Engineer: The target is a MIP18 family-like domain-containing protein from Rhizobium: MTTPQPITDSVVLLALRTIHDPEIGTDIVELGLIYQVEIQPDAAVRIVMTTTTRACPASAFIADAVRERLGTIPGIGRITVDLVYEPPWSPDMIGRLVA

The starting binder is a nanobody: QVQLQESGGGLVQAGGSLRLSCAASGTTLSDNPTGWYRQAPGKEREFVAAIFRSGNPYYADSVKGRFTISRDNAKNTVYLQMNSLKPEDTAVYYCAVSVLDERLGKLIRYWGQGTQVTVSS

Structure prediction before any mutation:
Amino acid sequence: MTTPQPITDSVVLLALRTIHDPEIGTDIVELGLIYQVEIQPDAAVRIVMTTTTRACPASAFIADAVRERLGTIPGIGRITVDLVYEPPWSPDMIGRLVA
Amino acid sequence: QVQLQESGGGLVQAGGSLRLSCAASGTTLSDNPTGWYRQAPGKEREFVAAIFRSGNPYYADSVKGRFTISRDNAKNTVYLQMNSLKPEDTAVYYCAVSVLDERLGKLIRYWGQGTQVTVSS
């Protein structure tokens, strides 16, 4: 019980569900903004994600919130957040995790 | 077992109204995003509206101002009120819910069987 839980996709996704898109007012996982979660053996985590509009003022805020929230997970290693816009977000992505 | 049952489709004149219902079992709709999608003959399925866990709605531009999505948590049911219907709204309408599968660490989308909406000119 003294060792941290392994870092898994579920742990990461549940943490990300606490972060809200300020424009639409719902969490970034529910909205389909998370394209990929990559977890390395050394517990380094890479998040590939987008925003609902390109280069919106909230983009840096959301990326920073992701880094801060994941940084509170016990045992997590280096965190990388890549903002991408291909494919561009569309409402069809609501409720999806795009691989 | 997640199951979704749509109802309320039918034939209506242009300018008319219909109310679609989506009743769910095996999941709680207030805990998960729920949406309506439609597919017209010869076209790809397209997004119509969603209601988030918060209760906030989101609409496709083509239906904004005419359609209203809502949720009754006590009945575990989502509704789509469709007003000012146009012939181009003719389609099979599907509801869908996305549920986090904790074992897989993935969102799994479940679909209903669909209900036909036909708008005559």

Where do they meet?

Analyst: The site spans the target's helical stretch from Asp9 to Arg17, a loop and helix from Ile24 to Leu31, and the segment from Trp89 to Leu97. The nanobody approaches with its three CDR loops and part of its framework. Numbering runs sequentially along each chain and follows no antibody scheme. Every structure and effect on binding here is a computed estimate, presumably reasonable but never measured.

Engineer: What does Pro33Trp/Leu100Ile do to the nanobody?

Analyst: The pair is predicted to diminish binding sharply. Originally, Pro33 in CDR1 rests against the target's Glu30, and Leu100 in CDR3 against its Leu14. The variant has no reliable placement, so its contacts are unknown. Tryptophan may be too bulky, but neither swap can be blamed alone. The starting design remains the current lead.

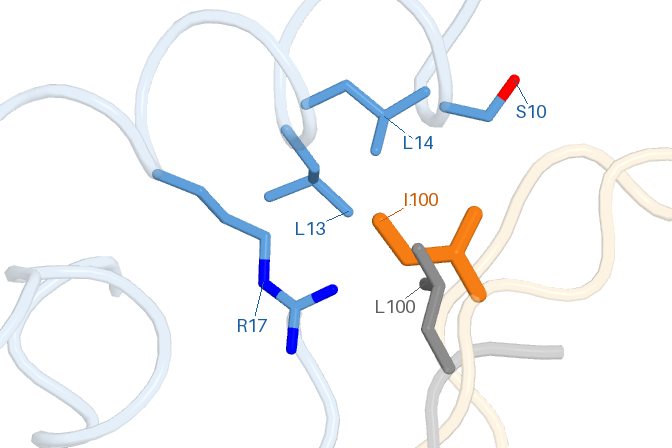
Leu100Ile near the target's Ser10, Leu13, Leu14 and Arg17, with the old side chain gray, the new one orange and target residues blue. These views use one predicted model apiece and draw its polar contacts as dashes; the text follows the consensus of the predictions, so the two can differ.

Engineer: And Phe52Tyr, in CDR2?

Analyst: A large drop in binding is predicted. Phe52 nestles among the target's Ile24, Thr26, Glu30, Leu31 and Ile94, and with tyrosine the complex cannot be modelled with confidence. Tyrosine adds only a hydroxyl, which suggests this largely greasy pocket lacks either room or a partner for it. Phenylalanine stays.

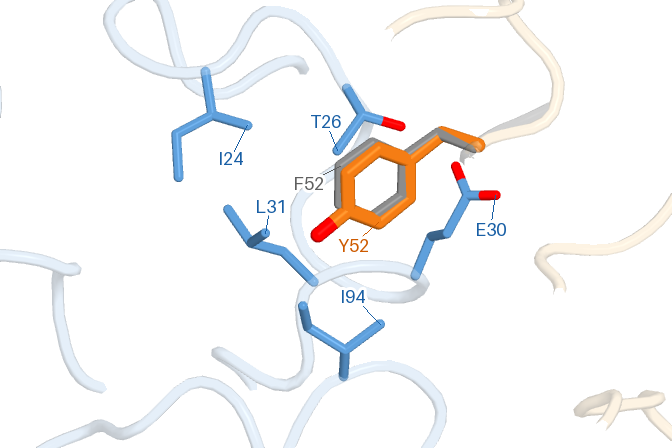
Phe52Tyr laid onto the earlier design's pose, among the target's Ile24, Thr26, Glu30, Leu31 and Ile94.

Engineer: How about Glu102Leu/Arg109Gln, both in CDR3?

Analyst: This step is predicted to boost binding, and it becomes the current lead. Leu102 keeps the backbone hydrogen bond to the target's Ser10 and adds hydrophobic contact with its Leu14, while the binder's Leu100 shifts from Leu14 to the target's Arg17. Gln109 gives up arginine's hydrogen bond to the target's Ile94 backbone, but also removes a positive charge beside its Arg96. Either swap could be responsible.

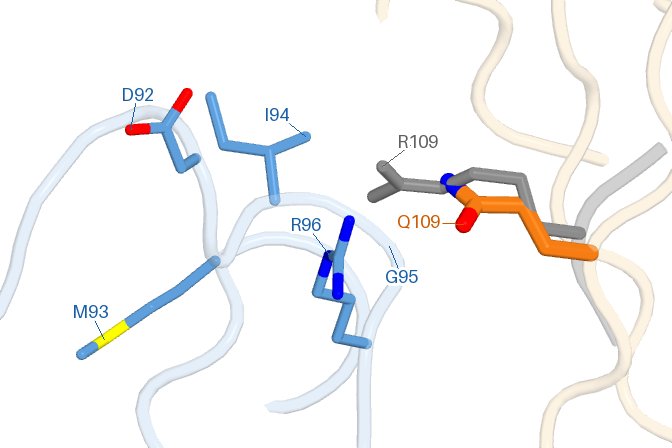
Arg109Gln beside the target's Asp92, Met93, Ile94, Gly95 and Arg96.

Engineer: What happens with Leu107Pro?

Analyst: Predicted binding is essentially unchanged. Leu107 in CDR3 lies against the target's Arg96 and Leu97; proline keeps both and also touches Gly95. Either nonpolar side chain seems able to cover this patch, and the current lead keeps leucine.

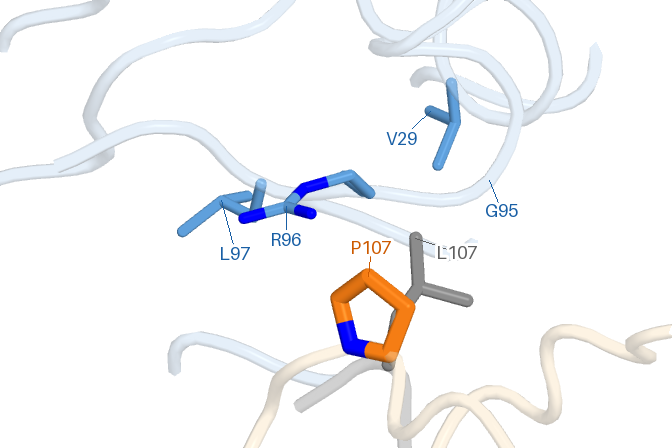
Leu107Pro with the target's Val29, Gly95, Arg96 and Leu97.

Engineer: And Ser98Gln, earlier in that loop?

Analyst: That is predicted to diminish binding greatly, so it is dropped. Ser98 sits against the target's Gly95 and hydrogen bonds to its backbone. Glutamine still touches Gly95 but bonds to the target's Arg96 backbone instead, and the binder's Ala50 loses the target's Ile94. New contacts elsewhere apparently fail to compensate. The longer side chain probably overshoots the partner that serine reaches.

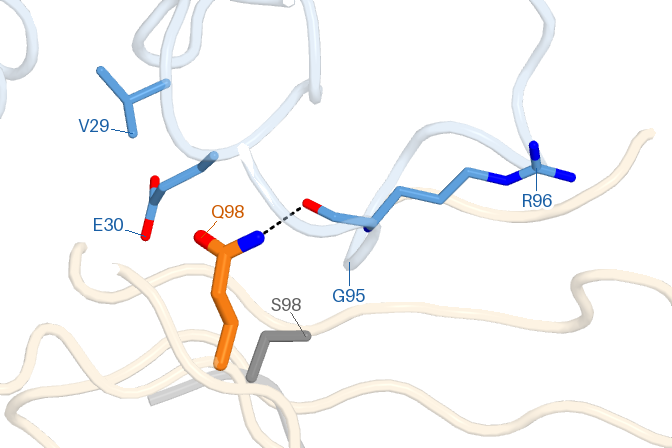
Ser98Gln near the target's Val29, Glu30, Gly95 and Arg96.

Engineer: What about Pro33Gly/Phe52Asn?

Analyst: Together they are expected to diminish binding severely, and the current lead stands. No trustworthy pose emerges. Glycine removes the ring that leans on the target's Glu30, and asparagine puts a small polar group where phenylalanine meets its Ile24, Leu31 and Ile94. Both plausibly cost packing, though their shares cannot be separated.

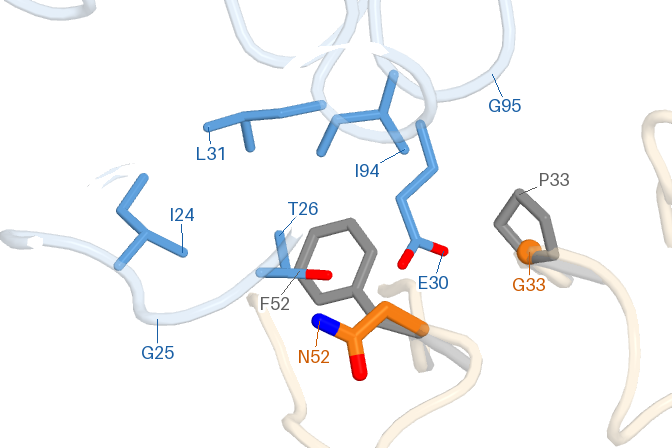
Phe52Asn and Pro33Gly laid onto the earlier design's pose, with the target's Ile24, Gly25, Thr26, Glu30, Leu31, Ile94 and Gly95.

Engineer: How does Ser98Ala fare?

Analyst: Binding is predicted to diminish, though less than with glutamine. Alanine still fits against the target's Gly95, but without a hydroxyl it cannot make serine's hydrogen bond. That bond seems worth having, since added contacts from the binder's Tyr37, Leu100 and Leu102 do not make up the difference. Serine stays.

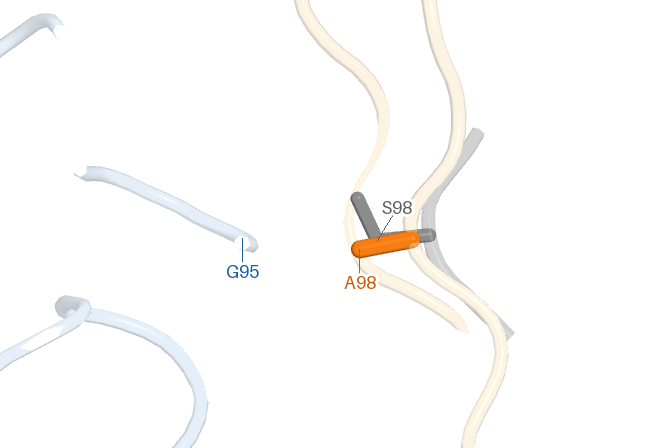
Ser98Ala next to the target's Gly95.

Engineer: What does Arg53Ser do in CDR2?

Analyst: It is predicted to boost binding and joins the current lead. Arg53 forms salt bridges with the target's Asp27 and Glu30, but also presses against its like-charged Arg17. Serine surrenders the bridges, keeps the backbone hydrogen bond to Glu30 and bonds to that residue through its side chain too. The binder's Asn56 also gains a bond to the target's Ile24 backbone, while its Phe47 loses one to the target's Asp92. Escaping repulsion while staying polar probably outweighs the losses.

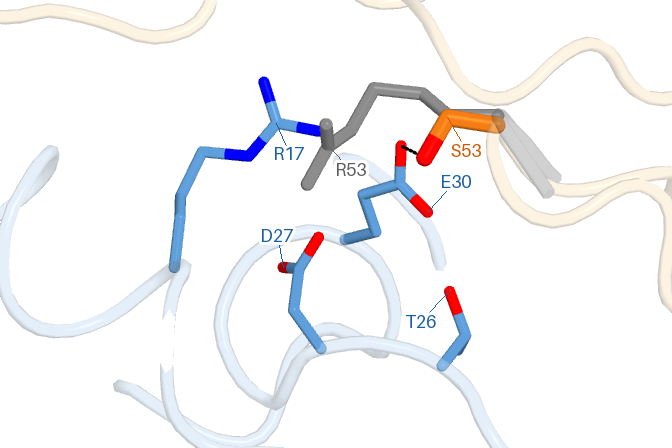
Arg53Ser among the target's Arg17, Thr26, Asp27 and Glu30.

Engineer: And Pro33Val?

Analyst: The prediction is a boost in binding, so valine is carried forward. It preserves proline's contact with the target's Glu30 and adds a backbone hydrogen bond to it. Proline has no backbone NH to donate, so valine may help by supplying one while remaining compact and nonpolar. Tryptophan and glycine have that NH too, but differ greatly in size and came with other swaps.

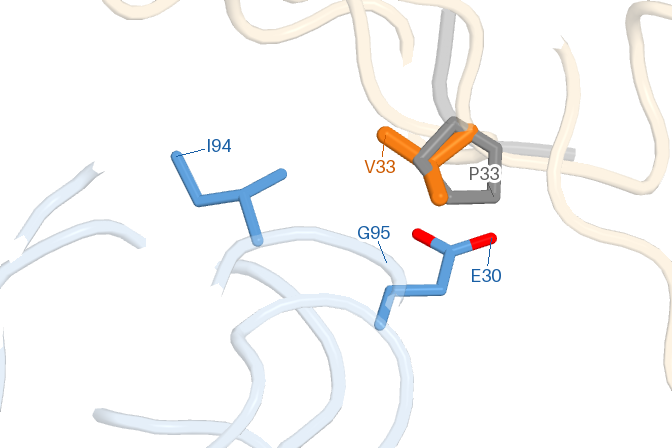
Pro33Val beside the target's Glu30, Ile94 and Gly95.

Engineer: What comes of Ser98Tyr/Leu102Pro?

Analyst: This combination is predicted to diminish binding heavily and is set aside. Tyr98 leans on the target's Gly95 and Arg96 without serine's hydrogen bond. Pro102 retains the backbone bond to the target's Ser10 but loses leucine's packing there and on Leu14. The binder's Leu107 also comes away from the target's Val29 and Arg96. Both swaps remove something, so the cause remains open.

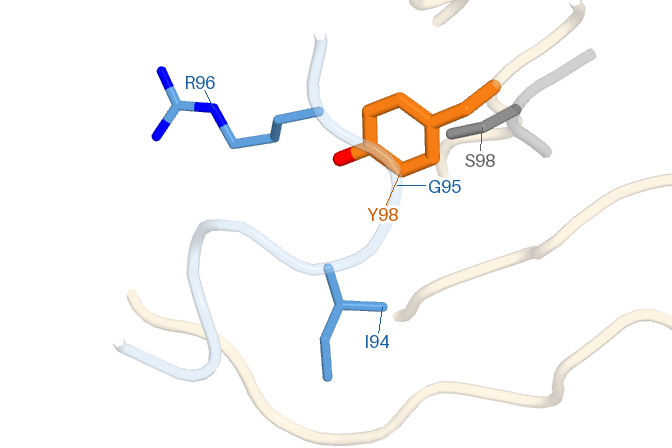
Ser98Tyr near the target's Ile94, Gly95 and Arg96.

Engineer: How about Ser54Asn, in CDR2?

Analyst: It leaves predicted binding about level. Ser54 only grazes the target's Gly25 and Thr26, whereas asparagine reaches far enough to hydrogen bond to the Gly25 backbone. Such a bond may merely replace one to water. The current lead keeps serine.

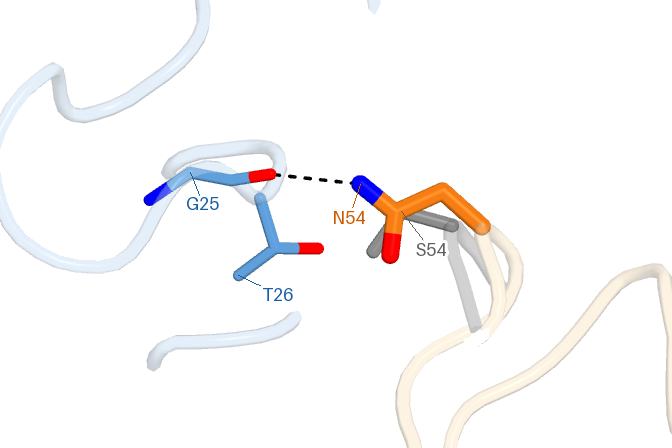
Ser54Asn alongside the target's Gly25 and Thr26.

Engineer: What is the effect of Phe52Pro?

Analyst: A steep fall in binding is predicted, and the swap is discarded. Proline holds on to the target's Thr26 but loses Ile24, Glu30, Leu31 and Ile94. Nearby, the binder's Asn56 loses its bond to the target's Gly25 backbone. Proline likely leaves the pocket mostly empty, and its constrained backbone may also distort CDR2.

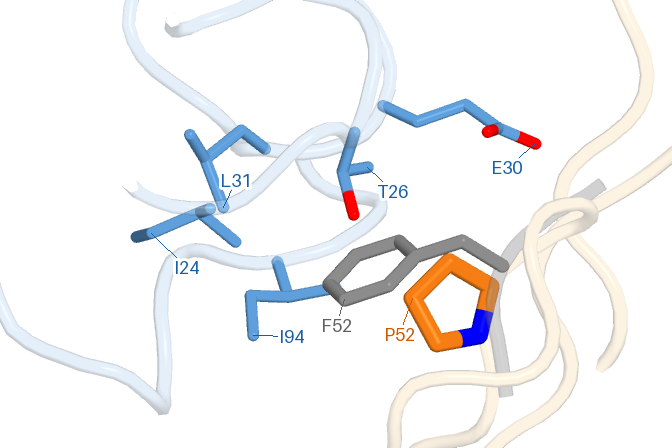
Phe52Pro with the target's Ile24, Thr26, Glu30, Leu31 and Ile94.

Engineer: And Ser53Leu?

Analyst: Leucine is predicted to diminish binding substantially, so serine stays. In the current lead, Ser53 hydrogen bonds to the target's Arg17 and Glu30. Leucine touches Glu30 and keeps the backbone bond, but its side chain can bond to neither. The binder's Asp31 also loses its bond to Arg17, and its Asn56 those to the target's Ile24 and Gly25. Removing arginine's charge is apparently not enough: this spot seems to need something small and polar.

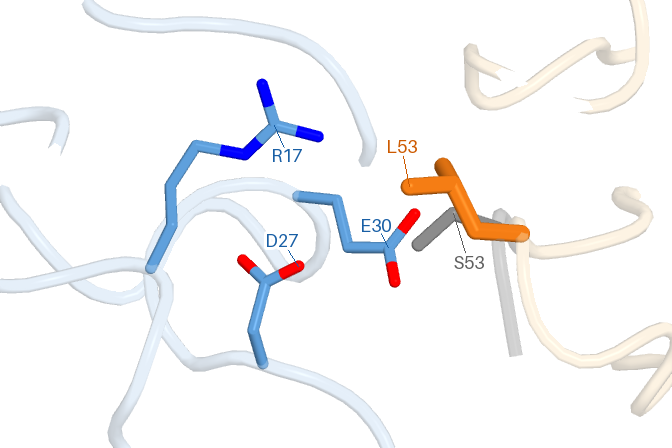
Ser53Leu among the target's Arg17, Asp27 and Glu30.

Engineer: What does Gln109Lys do?

Analyst: No real change in binding is predicted, and glutamine stays. Gln109 merely brushes the target's Ile94, Gly95 and Arg96, while lysine restores a hydrogen bond to the Ile94 backbone. Bringing back a positive charge carries no evident net cost. That hints that Leu102 drove the earlier paired gain, but lysine is not arginine, so the question is unsettled.

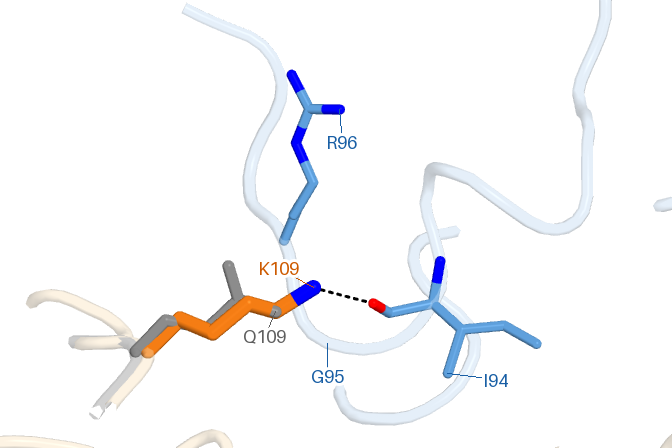
Gln109Lys near the target's Ile94, Gly95 and Arg96.

Engineer: How does Tyr58Arg fare, in CDR2?

Analyst: Predicted binding diminishes, and the current lead is retained. Tyr58 spreads across the target's Ile24, Trp89, Pro91 and Ile94. Arginine keeps Trp89 and Ile94 but lets go of Ile24 and Pro91. A broad aromatic ring probably covers this hydrophobic surface better than a narrow, charged chain.

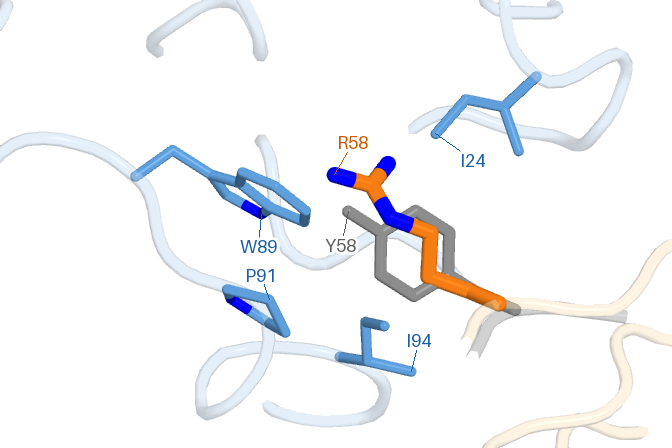
Tyr58Arg against the target's Ile24, Trp89, Pro91 and Ile94.

Engineer: And Ser98Gly?

Analyst: This swap is predicted to diminish binding, so it is left behind. Glycine loses the hydrogen bond to the target's Gly95 and is scarcely in contact with it. The binder's Val33 picks up the target's Ile94 as its Tyr58 loses it. Every replacement tried at 98 lacks the Gly95 bond, which suggests that a short hydroxyl side chain is what fits.

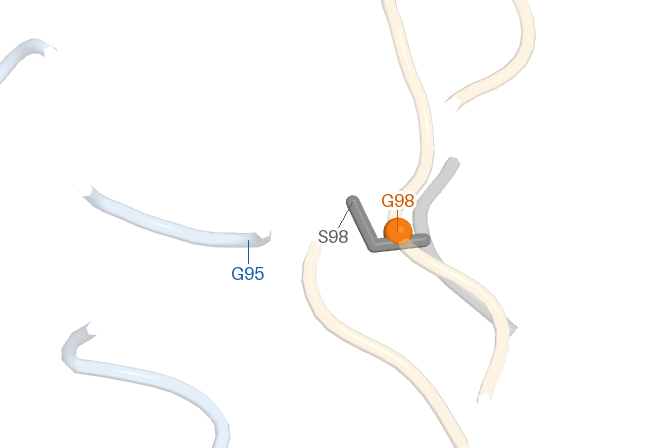
Ser98Gly next to the target's Gly95.

Engineer: What about Phe52Leu?

Analyst: Binding is expected to diminish markedly, and phenylalanine stays. Leucine reaches the target's Thr26 and Ile94 but misses Ile24, Glu30 and Leu31. The binder's Phe47 and Ala50 also lose Ile94, although its Val33 gains that contact. Hydrophobicity alone seems insufficient; taken with tyrosine and proline, this points to a pocket that closely matches the plain phenyl ring.

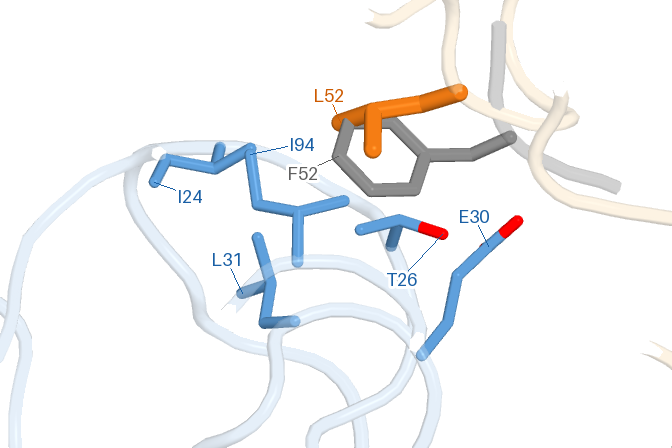
Phe52Leu among the target's Ile24, Thr26, Glu30, Leu31 and Ile94.

Engineer: Which design comes out best overall?

Analyst: The one carrying Pro33Val/Arg53Ser/Glu102Leu/Arg109Gln, which has a confidently modelled interface and is predicted to bind far better than the start. Its sequence is: QVQLQESGGGLVQAGGSLRLSCAASGTTLSDNVTGWYRQAPGKEREFVAAIFSSGNPYYADSVKGRFTISRDNAKNTVYLQMNSLKPEDTAVYYCAVSVLDLRLGKLIQYWGQGTQVTVSS

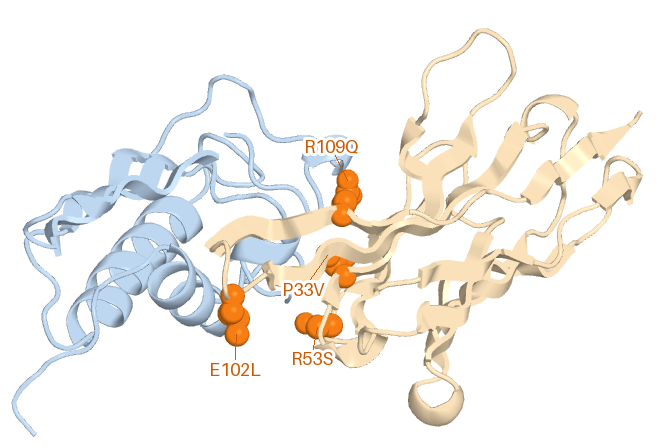
The whole final complex, with the target pale blue, the binder pale orange and side chains that differ from the start as orange spheres.

Engineer: So what does this target want from a binder?

Analyst: The predictions favor an aromatic center. The binder's Phe52 fills the pocket formed by the target's Ile24, Thr26, Glu30, Leu31 and Ile94, while its Tyr58 and Phe47 cover the neighboring surface around the target's Pro91 and Ile94.

Around that, they favor small, well-placed partners on the binder: Ser53 bonding to the target's Arg17 and Glu30, Ser98 to its Gly95 backbone, and Val33 meeting its Glu30 with both side chain and backbone. Leucines at binder positions 100 and 102 appear to suit the target's helix around Leu14, though neither is tested alone. Binder positions 54, 107 and 109 tolerate the single swaps tried.

The predictions argue against shrinking Phe52 or adding a hydroxyl to it, putting arginine or leucine at 53, losing the short hydroxyl side chain at 98, and trading the ring at 58 for arginine.